Scientist: The target is an acylphosphatase from Lactobacillus, and the site is a patch where a helix lies beside beta strands. The binder is a nanobody.

The target sequence is: MQTWELLAHGVVQGVGFRWGVQMLAQKMKLPGSVRNNPDGTVTIVIQGTPTDLVKFKAELPNAVPYAQISRLDTKVLPEMEQMHSFHVLY

The starting nanobody is: QVQLQESGGGLVQAGGSLRLSCAASGFPVDSYDMGWYRQAPGKEREFVAAILWDGIIVYADSVKGRFTISRDNAKNTVYLQMNSLKPEDTAVYYCAAFSLGPRKGPYYWGQGTQVTVSS

Co-folded model of the target and the binder:
């Protein structure tokens, strides 16, 4: 199990992005969280196998068709406690 | 025009090695997340390995420690070194590039190269 932090840049706030992320994560049964940042980016934390996490990142643009992701930075986080569900944070 | 051309497949005995190449045109390989997938007859296409645009490398558990992904930006080529091959590695191997733009599917695919591992 790994935990990734994805930082989404572009037109990603106010376009249903967090809802699309939640739907994809729930469809794939991956725990994590998503939040808007004050600088206009969106932070996604997602947990899963390496296979699932690569798939999640690859599917994300299709899950949020009204967003325009210009950049999607990936950070592999240190070992973390396993989360149990996916949450939208405010 | 994005194109991906795989090469280097073939027939090899179990325990052997092969190196696959994916030559890309139409984009720099260090600007996209690049990956290898494989599909055995009657099975769904499955993830093998990826090298992300920022250099992060990821492997499926089934190949970790045996396969190595790399890229050569000067040749605009991604490689998959496959060691300690097993019969279950038999598949058509596809190179993929992952786009952030609007498309049917988030990525581009090559035509595939056959890898056959005999016992």
């Amino acid at each position: 199990m790994q935990t990734w932090e994805l930082l989404a840049h572009g037109v990603v706030q106010g376009v249903g992005f967090r809802w699309g992320v939640q739907m994809l994560a729930q469809k794939m049964k991956l725990p994590g969280s998503v939040r808007n940042n004050p600088d206009g980016t969106v932070t996604i934390v997602i947990q899963g196998t390496p296979t699932d996490l690569v798939k999640f990142k690859a599917e994300l643009p299709n899950a949020v068709p009204y967003a325009q992701i210009s950049r999607l930075d990936t950070k592999v986080l240190p070992e973390m406690e396993q989360m149990h569900s996916f949450h939208v944070l405010y | 025009q994005v194109q991906l051309q795989e090469s280097g497949g073939g027939l090899v005995q179990a325990g052997g090695s092969l190196r696959l190449s994916c030559a890309a045109s139409g984009f720099p390989v260090d600007s996209y997340d690049m990956g290898w997938y494989r599909q055995a007859p009657g099975k769904e296409r499955e993830f093998v390995a990826a090298i992300l645009w920022d250099g992060i490398i990821v492997y499926a558990d089934s190949v970790k420690g045996r396969f190595t992904i790399s890229r050569d930006n000067a040749k605009n080529t991604v490689y998959l070194q496959m060691n300690s091959l097993k019969p279950e590695d038999t598949a058509v191997y596809y190179c993929a590039a992952f786009s952030l733009g609007p498309r049917k599917g988030p990525y581009y695919w090559g035509q595939g190269t056959q890898v056959t591992v005999s016992s």

How do they meet?

Colleague: All structures and binding outcomes here are computed predictions, not laboratory measurements. Numbering is sequential along each chain, with no antibody scheme. The binder's CDR1 residue D33 forms a salt bridge with target K57, and framework F47 rests against target T51 and V54. In CDR2, L52, W53, I56 and V58 together cover target W4, P50, V54, R71, T74 and V76. In CDR3, F98 meets target A58, while L100 lies against target I69, R71 and L72.

Scientist: With that as our working design, does making Y59R, L100D and R103K leave the binder's affinity intact?

Colleague: No, predicted affinity drops sharply. Binder Y59 and R103 only graze target P50 and N62, respectively, while L100D puts a charge against a partly hydrophobic patch. That could be costly, but the design cannot be placed reliably on the target, and it doesn't separate the changes.

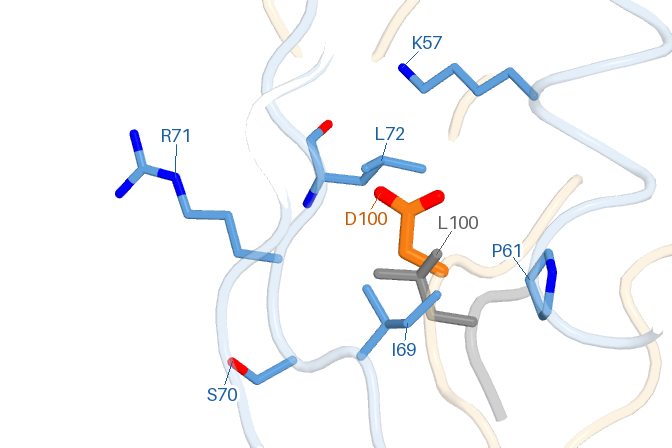
L100D laid onto the earlier design's pose near target I69, R71 and L72, with the old side chain gray, the new one orange and target residues blue. Each close-up shows one of several predicted models, with close polar atoms joined by dashes; the text counts only contacts that most of the models share.

Scientist: Is the design with Y59P and P106L a stronger or weaker binder than the working design?

Colleague: Much weaker in the prediction, with no dependable binding position. Binder Y59 has just its light touch on target P50, and P106 in CDR3 has no lasting contact. Proline restricts the backbone, so adding one and removing another may reshape the loops.

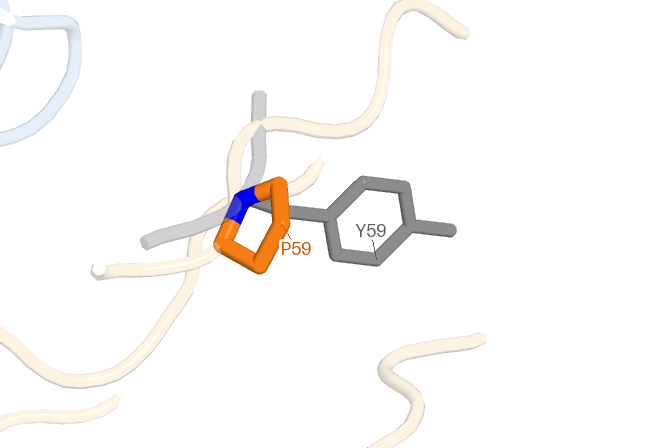
Y59P, with no target residue close enough to be drawn.

Scientist: What happens to binding with Y59R alone?

Colleague: It is predicted to fall steeply, and the binder's placement becomes uncertain. This change could therefore account for the first design's loss without L100D or R103K. Its faint contact with target P50 doesn't explain so much damage; perhaps the tyrosine supports the binder's own structure.

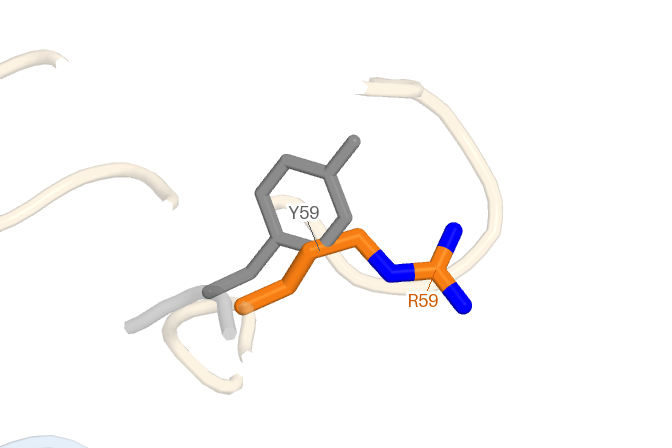
Y59R, with no target residue near enough to appear.

Scientist: Should L52T, W53K and V58I together be considered a gain-of-binding design?

Colleague: No, it is expected to lose heavily, and its new contacts can't be trusted. Originally, binder L52 and V58 both press against target W4, and W53 against target R71. Threonine offers less hydrophobic surface, lysine could repel the arginine, and isoleucine adds bulk. Any of these might contribute.

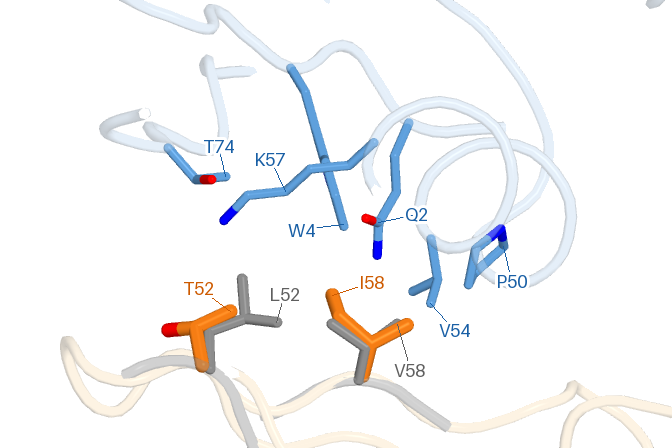
V58I and L52T laid onto the earlier design's pose, near target W4, P50, V54 and T74.

Scientist: Would D33E with L52M make the binder better?

Colleague: Probably not; it is modelled as far worse, with no clear docking position. Binder D33 pairs with target K57, and L52 fits against target W4 and T74. Both replacements keep the general chemistry but reach farther, which suggests limited room at one or both positions.

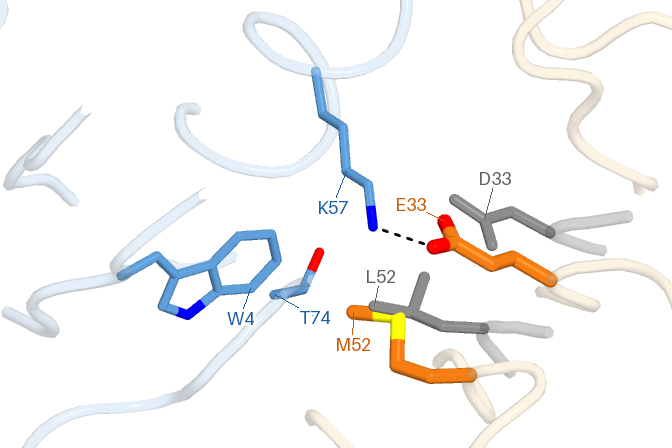
L52M and D33E with target W4, K57 and T74.

Scientist: Does affinity survive D54R with G105L?

Colleague: No, computed affinity drops a long way, and no reliable complex emerges. Binder D54 in CDR2 only brushes target T74, and G105 in CDR3 has no regular partner. Arginine may be unwelcome near target K57, or leucine may hinder a turn that glycine allows.

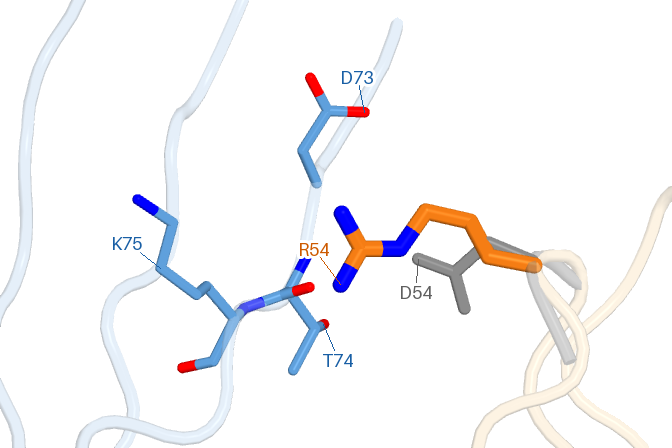
D54R laid onto the earlier design's pose, beside target D73, T74 and K75.

Scientist: Do D54L, I56M and L100V give a stronger or weaker binder?

Colleague: A far weaker one, by prediction, and its position is unresolved. The changes remove the binder's acid near target T74, alter the side chain covering target T74 and V76, and shorten the one against target I69, R71 and L72. Their effects can't be separated.

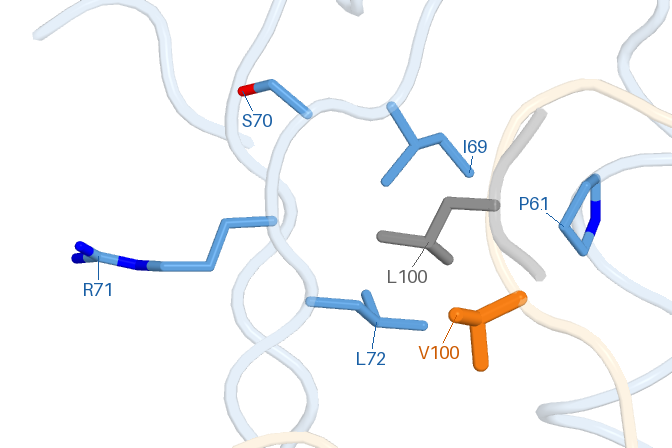
L100V with target P61, I69, S70, R71 and L72.

Scientist: What happens to binding with F98H?

Colleague: It likely stays put, according to the prediction. Histidine keeps phenylalanine's contact with target A58 and adds a hydrogen bond to its backbone. That bond may only repay the cost of taking a polar ring out of water. The working design keeps F98.

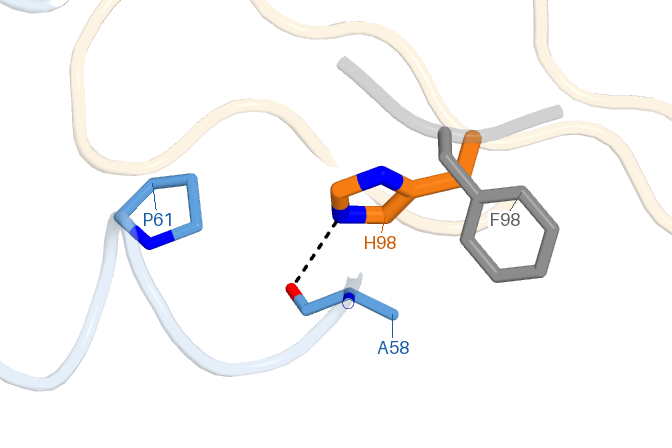
F98H beside target A58 and P61.

Scientist: Does W53N with G105T count as a gain of binding?

Colleague: No, the predicted effect is neutral. Binder W53 leans on target R71, whereas asparagine merely skims target K57. Position 105 still has no steady partner, but binder Y107 gains a hydrogen bond to target E59, possibly offsetting the lost packing. Neither change is kept.

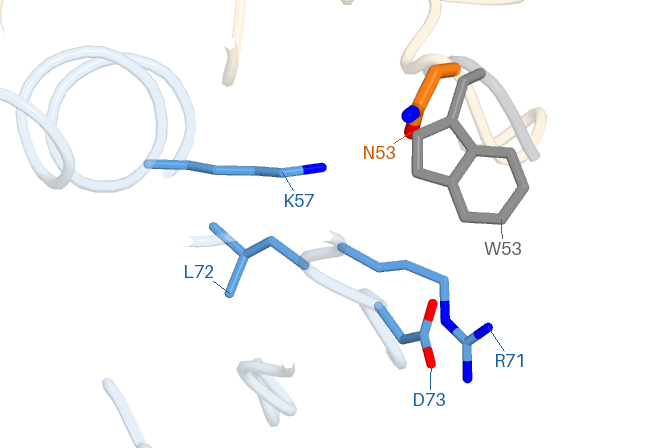
W53N with target K57, R71, L72 and D73.

Scientist: Would I56V, V58Y and R103H improve the binder?

Colleague: Probably not; the prediction is far worse and leaves the arrangement in doubt. Binder V58 nestles among target W4, P50 and V54, where tyrosine may be too large. However, I56V also trims the side chain against target T74 and V76, and R103H alters one near target N62.

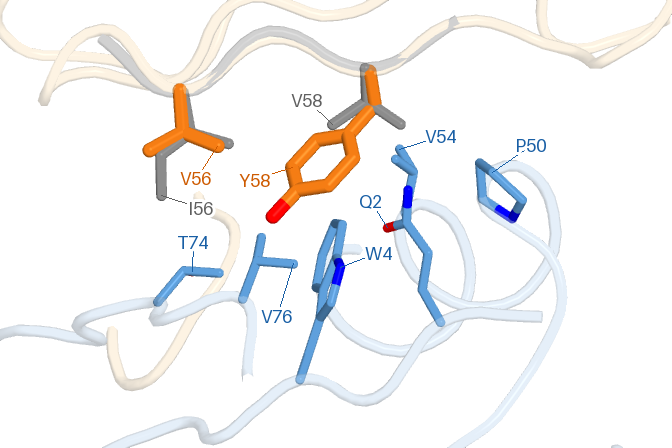
V58Y and I56V laid onto the earlier design's pose, near target W4, P50, V54, T74 and V76.

Scientist: Does D54E leave affinity intact?

Colleague: No, predicted affinity actually increases, and by a lot. Where aspartate hardly reaches target T74, glutamate rests against it, hydrogen-bonds to its backbone and forms a salt bridge with target K57. One extra methylene seems to bring the acid within reach of these partners, outweighing the like charge of nearby target D73. This becomes the working design.

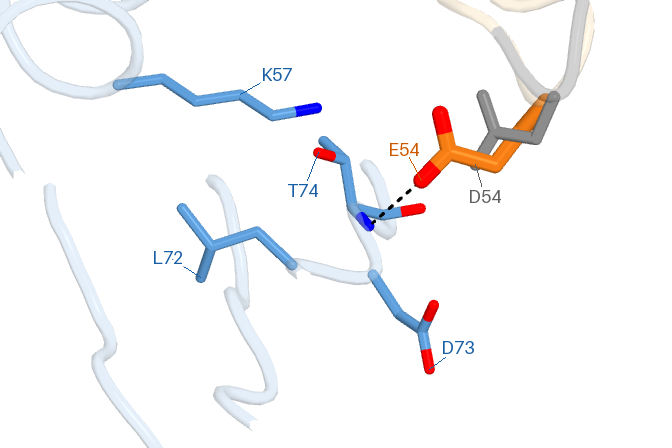
D54E with target K57, L72, D73 and T74.

Scientist: Is W53S with S99G stronger or weaker than this working design?

Colleague: Weaker, as modelled, so it is set aside. Binder W53 now lies against target R71 and D73 and hydrogen-bonds to the backbone of target L72. Serine loses all that, although binder E54 gains a hydrogen bond to target T74. Position 99 in CDR3 has no steady contact either way. Tryptophan may matter more here than when asparagine replaced it, but neither design isolates it.

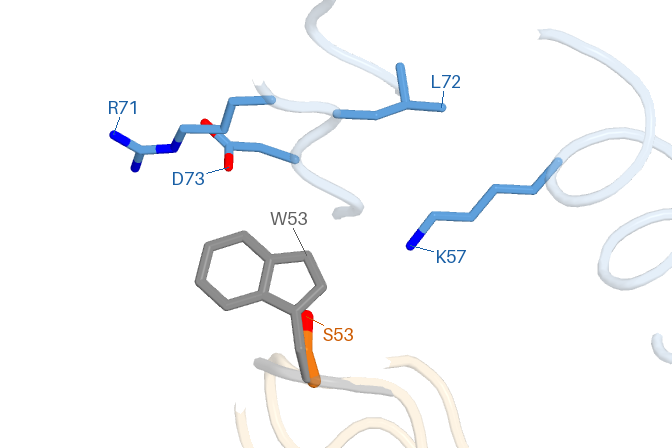
W53S with target K57, R71, L72 and D73.

Scientist: What happens to binding with D30S, F98I and G101R?

Colleague: It is predicted to go up, and all three changes are carried forward. Isoleucine retains the contact with target A58. Binder position 30 in CDR1 has no steady partner before or after, and G101R loses a slight touch on target I69. Meanwhile, binder P102 and P106 settle against target N62 and A58, respectively. CDR3 may sit better, though no single change can take the credit.

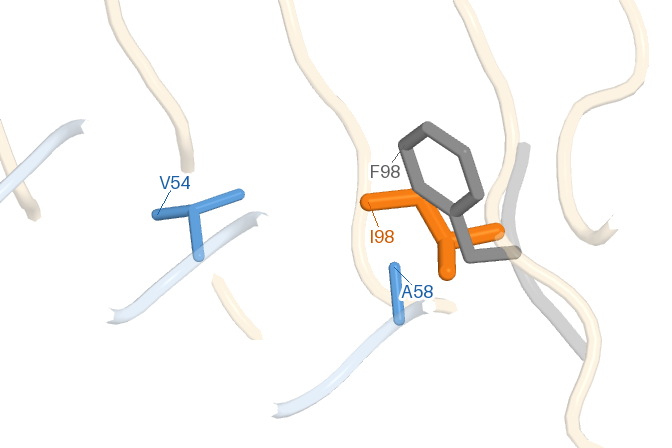
F98I beside target V54 and A58.

Scientist: Should E54W be considered a gain-of-binding change?

Colleague: No, it brings a large predicted loss and no trustworthy placement. In the current working design, binder E54 lacks its salt bridge but still lies against target T74 and bonds to its backbone. A bulky indole probably cannot reproduce that polar fit.

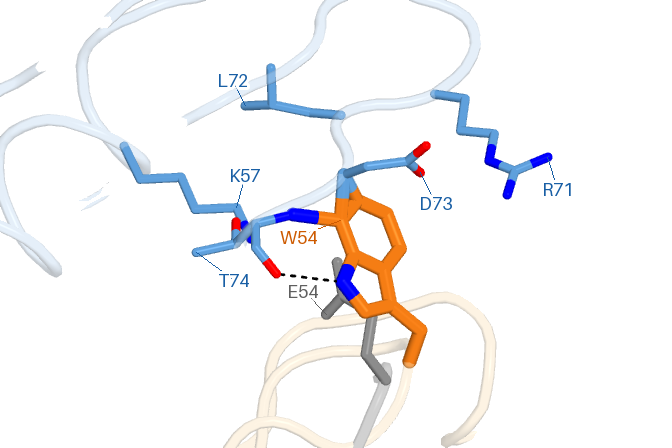
E54W with target K57, R71, L72, D73 and T74.

Scientist: Would P102S make the binder better?

Colleague: Probably not; computed binding looks unchanged. The CDR3 proline sits against target P61 and N62, while serine only grazes N62, so that packing appears to contribute little. The working design keeps proline.

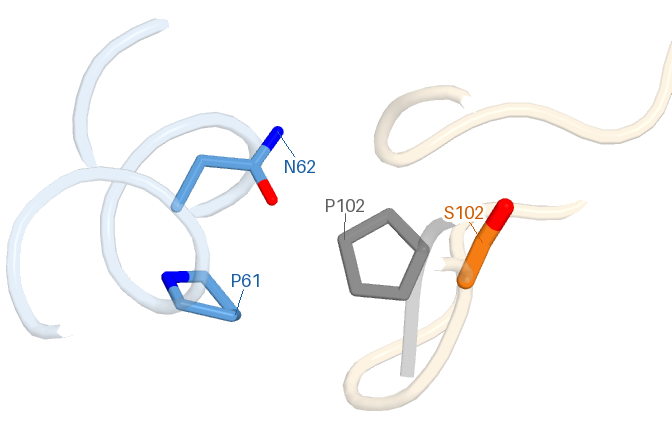
P102S beside target P61 and N62.

Scientist: Do S99G and R103G leave affinity where it is?

Colleague: No, it is predicted to rise, and both join the working design. Binder position 99 loses a faint touch on target P61, while 103 gains one on target N62. Binder E54 regains its salt bridge with target K57 and adds a hydrogen bond to target T74. In exchange, binder L100 loses its packing with target L72, and P102 with target P61 and N62. A more flexible CDR3 may let CDR2 seat better, but S99G also appears in a design predicted weaker, so glycine is no guarantee.

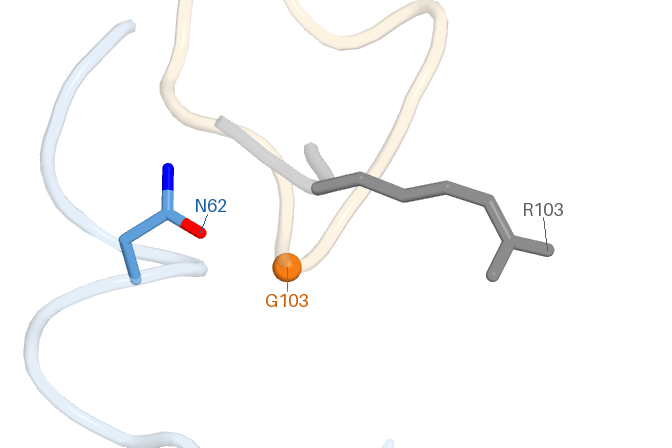
R103G beside target N62.

Scientist: Is the design with E54Y and I98G stronger or weaker?

Colleague: Far weaker in the prediction, with no well-defined complex. Tyrosine removes the acid that engages target K57 and T74, and glycine removes the side chain against target A58. Either loss could matter.

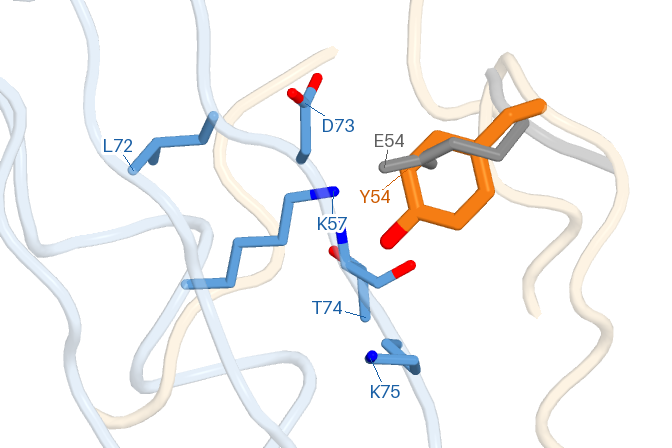
E54Y laid onto the earlier design's pose, near target K57, D73 and T74.

Scientist: What happens to binding with D33W?

Colleague: It is expected to plunge, and the binder can no longer be positioned with confidence. Tryptophan cannot form aspartate's salt bridge with target K57 and may crowd the interface. The earlier design containing D33E is consistent with size mattering as well as charge.

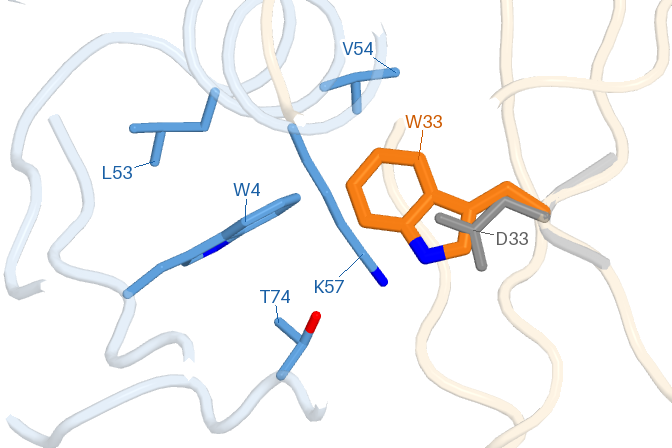
D33W laid onto the earlier design's pose, near target W4, V54, K57 and T74.

Scientist: Which design ranks highest overall?

Colleague: The one carrying D30S, D54E, F98I, S99G, G101R and R103G. It is predicted to bind far better than the start, with a confidently modelled interface.

Its sequence is: QVQLQESGGGLVQAGGSLRLSCAASGFPVSSYDMGWYRQAPGKEREFVAAILWEGIIVYADSVKGRFTISRDNAKNTVYLQMNSLKPEDTAVYYCAAIGLRPGKGPYYWGQGTQVTVSS

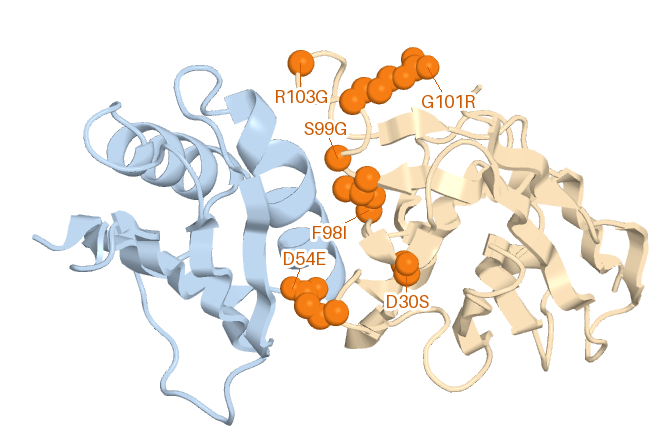
The whole final complex, with the target pale blue, the binder pale orange and side chains that differ from the start as orange spheres.

Scientist: So what does this target want from a binder?

Colleague: The predictions favor two binder acids around target K57: a short aspartate at 33 and a longer glutamate at 54, which also hydrogen-bonds to target T74. Around them, the binder's hydrophobic F47, L52, I56 and V58 cover target W4, P50, T51, V54, T74 and V76. Binder W53 meets target R71 and the backbone of L72, though its value seems to depend on context. Target A58 is covered by the binder's I98, P106 and Y107, and the predictions favor glycines at 99 and 103 together.

They argue against tryptophan at binder positions 33 or 54, and against replacing Y59, despite its slight contact. With less certainty, because the changes come in groups, they also disfavor other nonacidic residues at 54 and resizing the hydrophobic side chains at 52, 56 and 58.